Student: The target is an NlpC/P60 domain-containing protein from Acetobacteraceae, possibly just one domain of it, and the binder is a 63-residue miniprotein.

Target sequence: MPADGATVAAEARLWIGTPWHHQARLRSVGVDCGGLVVGVARDLGLPLDDYPPGYGRHPDGRSLRAWIEARFTRIAAMEEGAMPLMEFTPGLPQHVGIVTRLAGGWGLVHAWAQLRRVVEHPITDDWTARICRDGAGPLVYRLPGIV

Starting binder sequence: MKSLEELLDIYFKILKRAKEKGLKVKSEDMFVSKENGESMLFFNEKSKFYKKLKTIYDEILKE

In silico complex, binder last:
Amino acid sequence: MPADGATVAAEARLWIGTPWHHQARLRSVGVDCGGLVVGVARDLGLPLDDYPPGYGRHPDGRSLRAWIEARFTRIAAMEEGAMPLMEFTPGLPQHVGIVTRLAGGWGLVHAWAQLRRVVEHPITDDWTARICRDGAGPLVYRLPGIV
Amino acid sequence: MKSLEELLDIYFKILKRAKEKGLKVKSEDMFVSKENGESMLFFNEKSKFYKKLKTIYDEILKE
Repeated sequence: MPADGATVAAEARLWIGTPWHHQARLRSVGVDCGGLVVGVARDLGLPLDDYPPGYGRHPDGRSLRAWIEARFTRIAAMEEGAMPLMEFTPGLPQHVGIVTRLAGGWGLVHAWAQLRRVVEHPITDDWTARICRDGAGPLVYRLPGIV
Repeated sequence: MKSLEELLDIYFKILKRAKEKGLKVKSEDMFVSKENGESMLFFNEKSKFYKKLKTIYDEILKE
């Protein structure tokens, strides 16, 4: 059965509570934002077998987006199971997570270093503002291998 | 033990009441996570709204 966005979101929710660790990707042991996405993909048997560079504490502004666009499909709008590319410093793409569907809109599951764990919360205006953009719109992606 | 869906519903109820009280709550102030195998709402002790959010949560639970 091919995985879809709802399956990605459900799998990401299994990671909630996993402690944050730099460059980690082990559910319930330790994970960072890229490791969460890779871990979810591996859990589902999706074709994503390497670790993204250039994010977290010391982003370089380009490597993460390049890694993503070589592997993921860019989509025009948010959808369940999507991966938004985000920044905490303008111009420095450095963070990712998995979009979930909520009764009142979209949620985000992500490994958040500030909170030292994988969390879920709604995507409020301040998070929408953190989604990176270019001339074609927001940088939101679909994981490889899903329908 | 509350399901993730129930916790997120409570999250929105807290946000609504916090907004009515003029509190500008951010995601780092309150979020869903898991500890010792149990999903729950977390309230950040460093948040300036910590006690107020806990009080609102307790009030909602009694309804």

Where do they meet?

Tutor: The site centres on the target's strand from R117 to P122, flanked by L102, W112, L115, W127 and the stretch from R13 to G17. The binder covers it with its first helix, a loop and two strands. All structures and binding effects here are computed predictions, not laboratory measurements.

Student: The first round makes two swaps in the binder, L15A and K34R. What happens?

Tutor: Predicted binding is improved, and this becomes the baseline, the best design so far. Position 15, in the first helix, has no lasting target contact either way. On the first strand, K34 only rests against target I16, while arginine also hydrogen bonds to the backbone of target R13, L14 and I16. Its branched head, rich in hydrogen bond donors, probably helps, though the swaps are not separated.

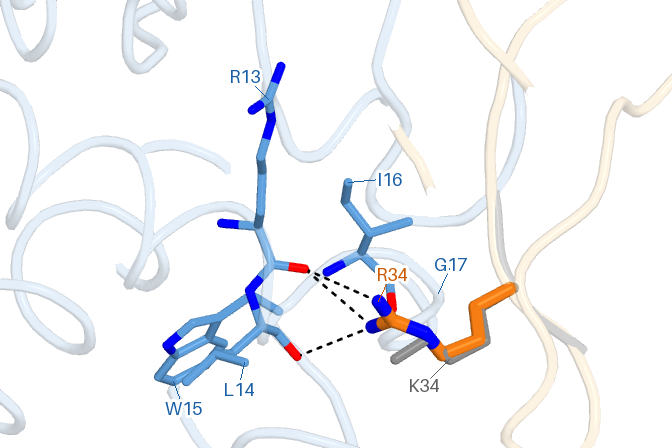
Binder swap K34R beside target R13 to G17, with the old side chain gray, the new one orange and target residues blue. Throughout, dashed lines are the polar contacts of just the one model drawn; the description keeps to bonds found in a majority of the models.

Student: What about S27P with S39L?

Tutor: Computed binding goes down, so neither is kept. In the loop, proline stays against target W112, H121 and W127 and adds T124, but lacks serine's hydrogen bonds to H121 and W127. On the second strand, L39 newly reaches target I16, while binder R34 loses its bond to target L14. Either swap could be responsible.

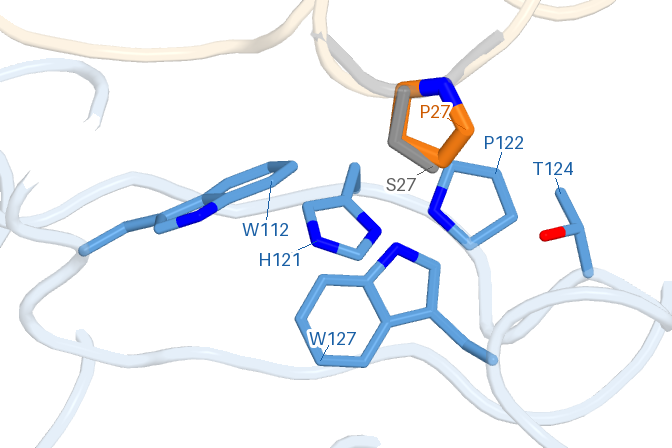
S27P among target W112, H121, T124 and W127.

Student: And S27P with S33D?

Tutor: Predicted affinity is far lower, and the pair is dropped. The binder has no reliable placement, so there are no new contacts to read. Binder S33, on the first strand, normally touches target R117 and hydrogen bonds to the V118 backbone. Aspartate cannot donate such a bond, which may matter.

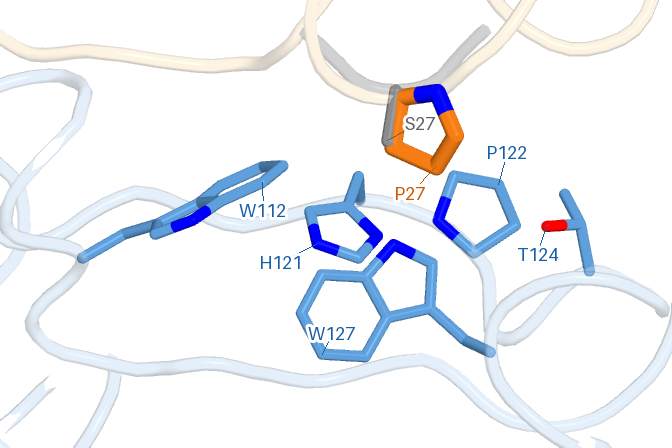
S27P with target W112, H121, P122 and W127.

Student: What does K62S do?

Tutor: Predicted binding is essentially unchanged, and the baseline stays. Neither residue at this end of the second helix holds a contact with the target.

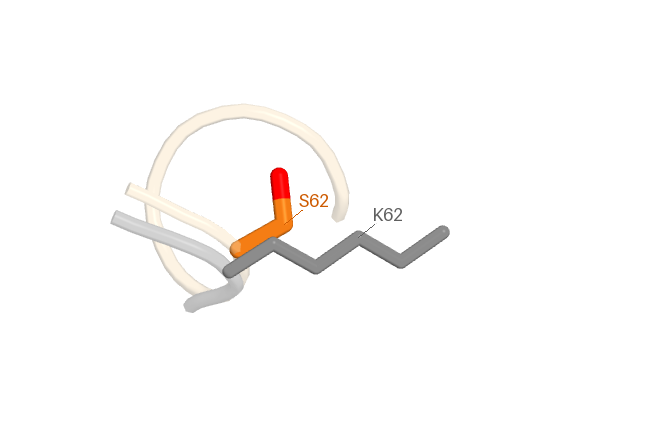
K62S, with no target residue near enough to draw.

Student: How does L8W fare?

Tutor: It is predicted to bind more tightly and becomes the baseline. From the first helix, leucine touches target L102 and E120, and tryptophan extends that to H121 and P122. The broad ring seems to cover this patch better, even though binder L4 loses touch with target I16, and binder V32 with the E120 side chain.

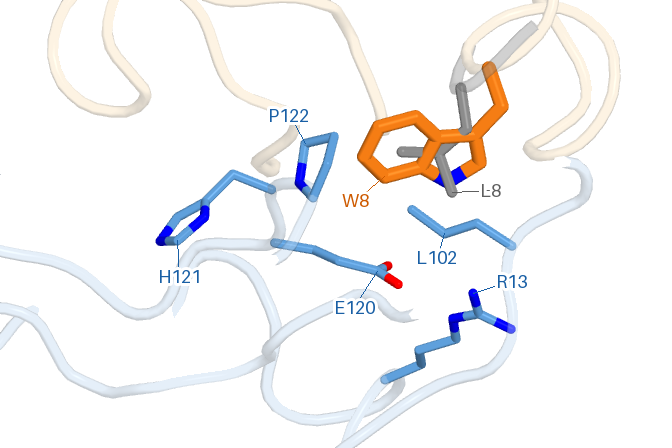
L8W facing target L102, E120, H121 and P122.

Student: What comes of V32I, S39L and E45K together?

Tutor: Computed binding goes up, and all three enter the baseline. I32 keeps valine's backbone hydrogen bond with target E120, and loop position 45 stays out of contact. L39 gives target I16 a hydrophobic partner that serine does not, a plausible gain, though no swap is isolated. Binder R34 again loses target L14, so that bond looks dispensable, and binder F42 eases away from target R117.

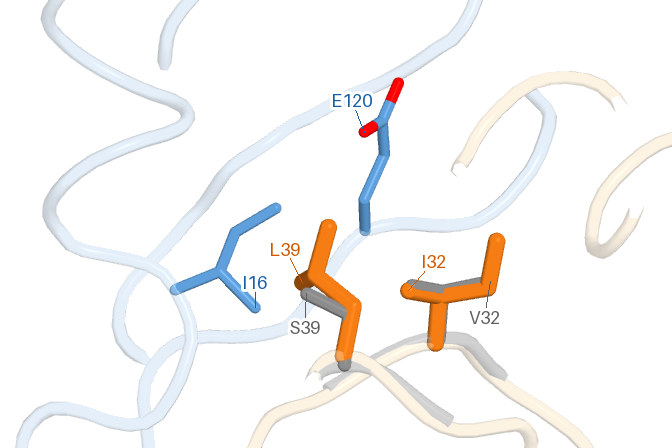
V32I and S39L with target E120 and I16.

Student: What about K2L?

Tutor: It is predicted to be harmless, with no clear gain, and is not kept. Near the start of the binder, neither lysine nor leucine settles against the target.

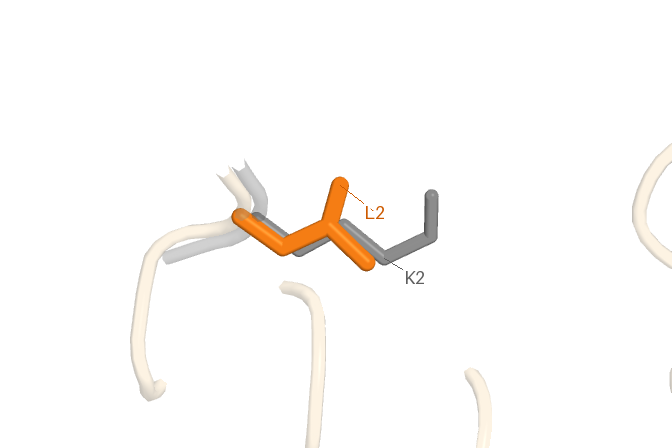
K2L, with no target residue within drawing range.

Student: And S27Y?

Tutor: Predicted binding is sharply reduced, so serine stays. Tyrosine still touches target W112 and H121, adds D126 and R130, and trades the hydrogen bond to W127 for one to R130. Despite the wider reach, its ring is probably too bulky for this spot.

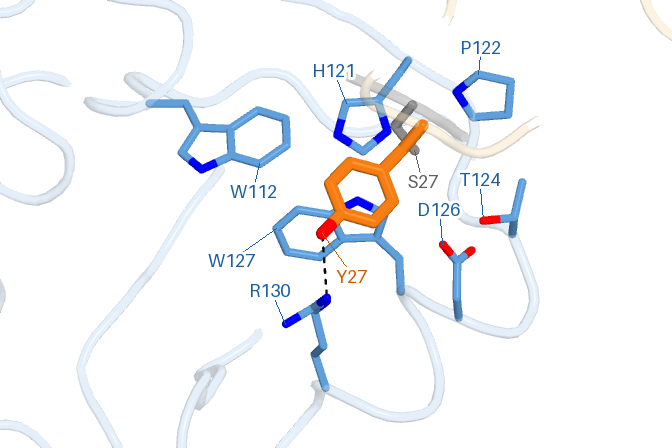
S27Y among target W112, H121, D126, W127 and R130.

Student: What happens with S33V, R34K and L39I?

Tutor: The design is predicted to bind more weakly and is set aside. V33 leans on target R117 but has no hydroxyl to bond with the V118 backbone. K34 gives up arginine's bonds to the backbone of target R13 and I16, and I39 only grazes I16. Any of these losses could contribute.

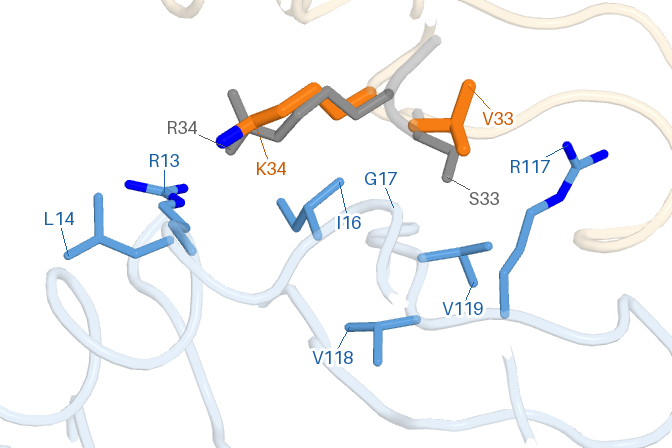
S33V and R34K near target R13, I16, R117 and V118.

Student: How about S27N, S33Y and R34V?

Tutor: Computed binding drops steeply, and the baseline stands. N27 hydrogen bonds to target H121, T124 and the P122 backbone instead of W127. Y33 lies against target G17, R117 and V119, and V34 against I16 and G17, but their predecessors' bonds to the target backbone are gone. The new contacts apparently cannot compensate, though the blame cannot be divided.

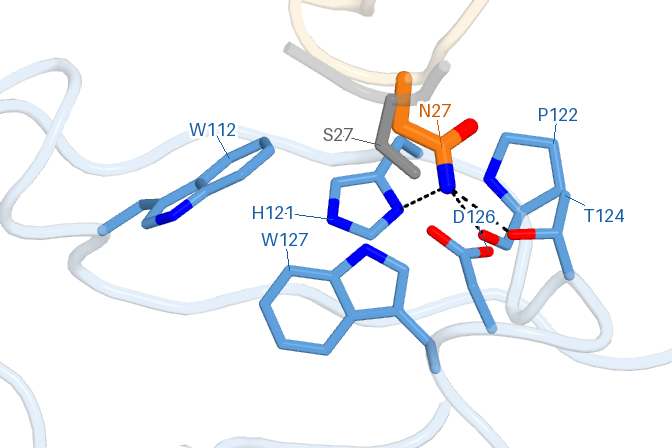
S27N beside target H121, P122, T124 and W127.

Student: And S27P with K52D?

Tutor: Predicted affinity is about the same, and neither is adopted. Proline nestles against target W112, H121, T124 and W127, while position 52, in the second helix, makes no steady contact. So serine's hydrogen bond to W127 seems replaceable by compact packing. The contacts do not explain why proline fares worse in the earlier pairing with S39L.

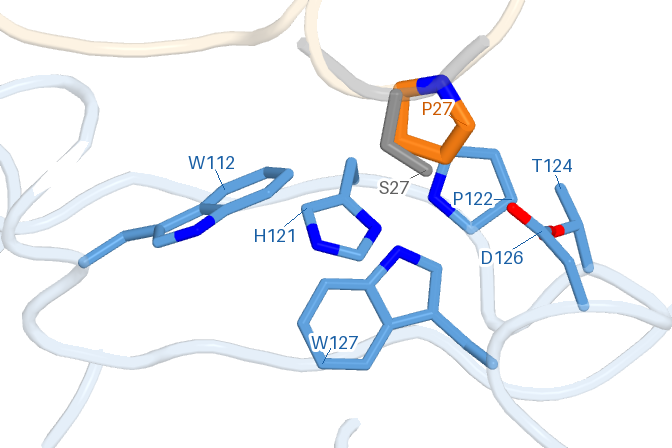
S27P against target W112, H121, T124 and W127.

Student: What does E28S do?

Tutor: Predicted binding hardly moves, so glutamate stays. Both residues touch target W112 from the loop, which suggests this contact needs neither charge nor length.

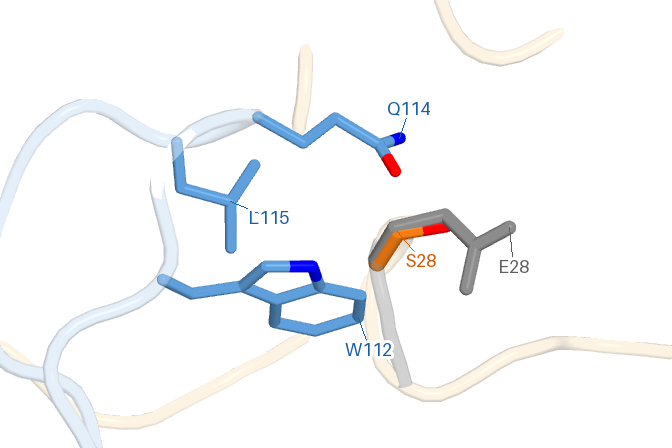
E28S near target W112, Q114 and L115.

Student: What about S33H with R34T?

Tutor: The pair is predicted to be very harmful and is discarded. H33 touches target G17 and hydrogen bonds to R117, while T34 touches I16 and G17. The bonds to the backbone of target V118, R13 and I16 all disappear. Plausibly histidine is too large for serine's place, and threonine too short for arginine's job.

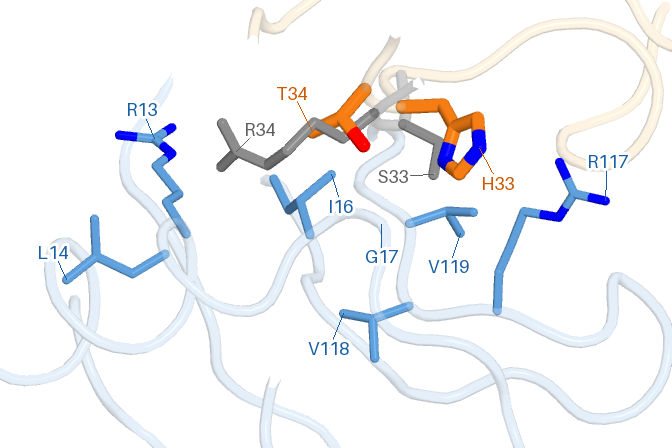
S33H and R34T with target R13, I16, G17, R117 and V118.

Student: And F31Y with F42Y?

Tutor: Computed binding is roughly level, leaving the baseline as it is. On the first strand, either ring at 31 lies against target L115 and V119. On the second, either ring at 42 only brushes target R117. The added hydroxyls find no target partner.

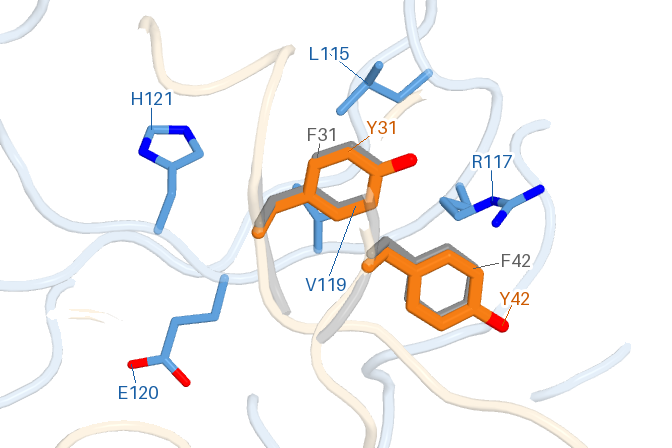
F31Y and F42Y near target L115, R117 and V119.

Student: What happens with W8L?

Tutor: Predicted affinity is lower, so tryptophan stays. Leucine keeps target L102 but loses E120, H121 and P122, although binder I32 now touches the E120 side chain. This lone reversal supports the idea that the large ring's coverage matters.

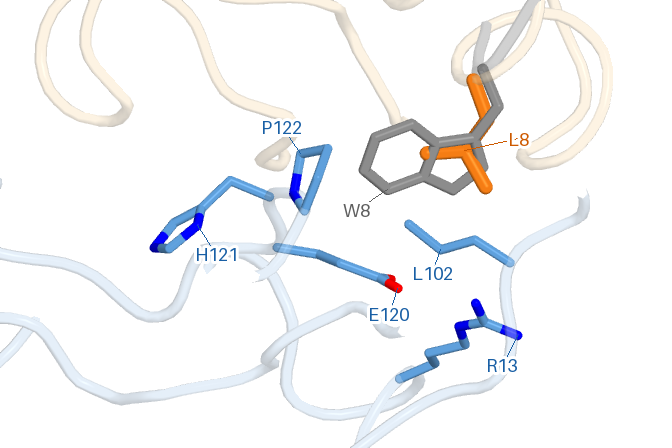
W8L facing target L102, E120, H121 and P122.

Student: How do Y11F, F31L and I32Q fare?

Tutor: Predicted binding is about unchanged, and they are not carried forward. In the first helix, F11 meets target P122 as tyrosine does. L31 keeps target L115 and V119 and adds W112. Q32 retains the backbone bond with target E120, which needs no particular side chain, and also rests against that residue. Binder F42 gains target L115 while binder S33 loses its bond to V118, so gains and losses may cancel.

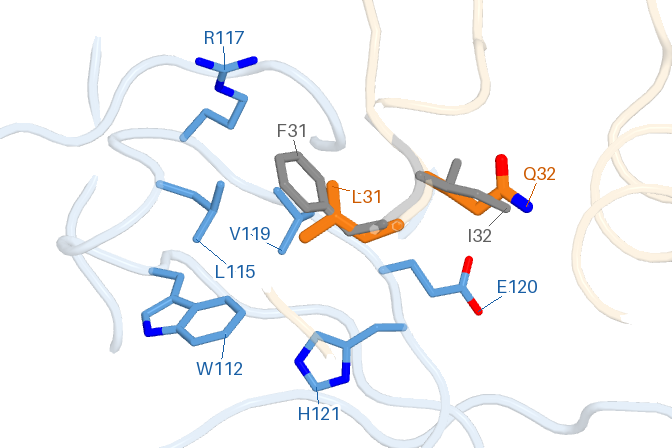
F31L and I32Q beside target W112, L115, V119 and E120.

Student: Which design is best overall?

Tutor: The one carrying L15A, K34R, L8W, V32I, S39L and E45K. Its predicted binding is greatly improved over the start, and its modelled interface is confident.

Final binder sequence: MKSLEELWDIYFKIAKRAKEKGLKVKSEDMFISRENGELMLFFNKKSKFYKKLKTIYDEILKE

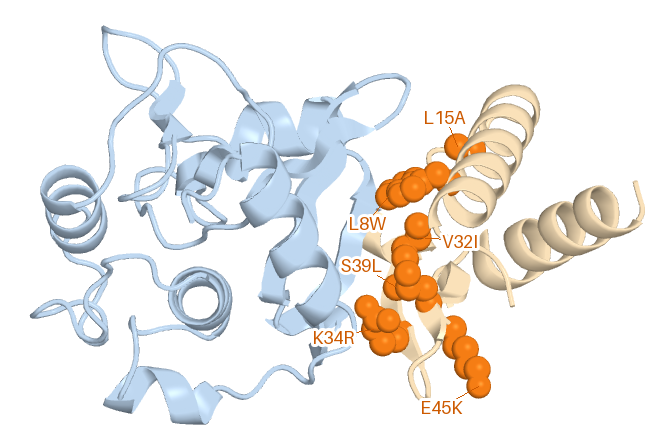
The whole final complex, with the target pale blue, the binder pale orange and side chains that differ from the start as orange spheres.

Student: So what does this target want from a binder?

Tutor: The predictions most clearly favor a large aromatic at binder position 8, with tryptophan spanning target L102, E120, H121 and P122. Binder Y11 and F12 adjoin that patch. Along the strand, they favor a hydrophobic residue at 31 against target L115 and V119, and backbone pairing between 32 and target E120.

They also favor small serine at 33 near the target's V118 backbone, arginine at 34 bonding to the backbone of target R13 and I16, and leucine at 39 against I16, though that evidence comes from combined swaps. Binder E35 forms a salt bridge with target R117, but no swap tests it. Position 27, beside target W112, H121 and W127, seems to need something compact, with serine the safer choice.

What the predictions discourage is tyrosine at 27, shrinking 8 back to leucine, and replacing S33 and R34 together, even when the replacements bring new contacts.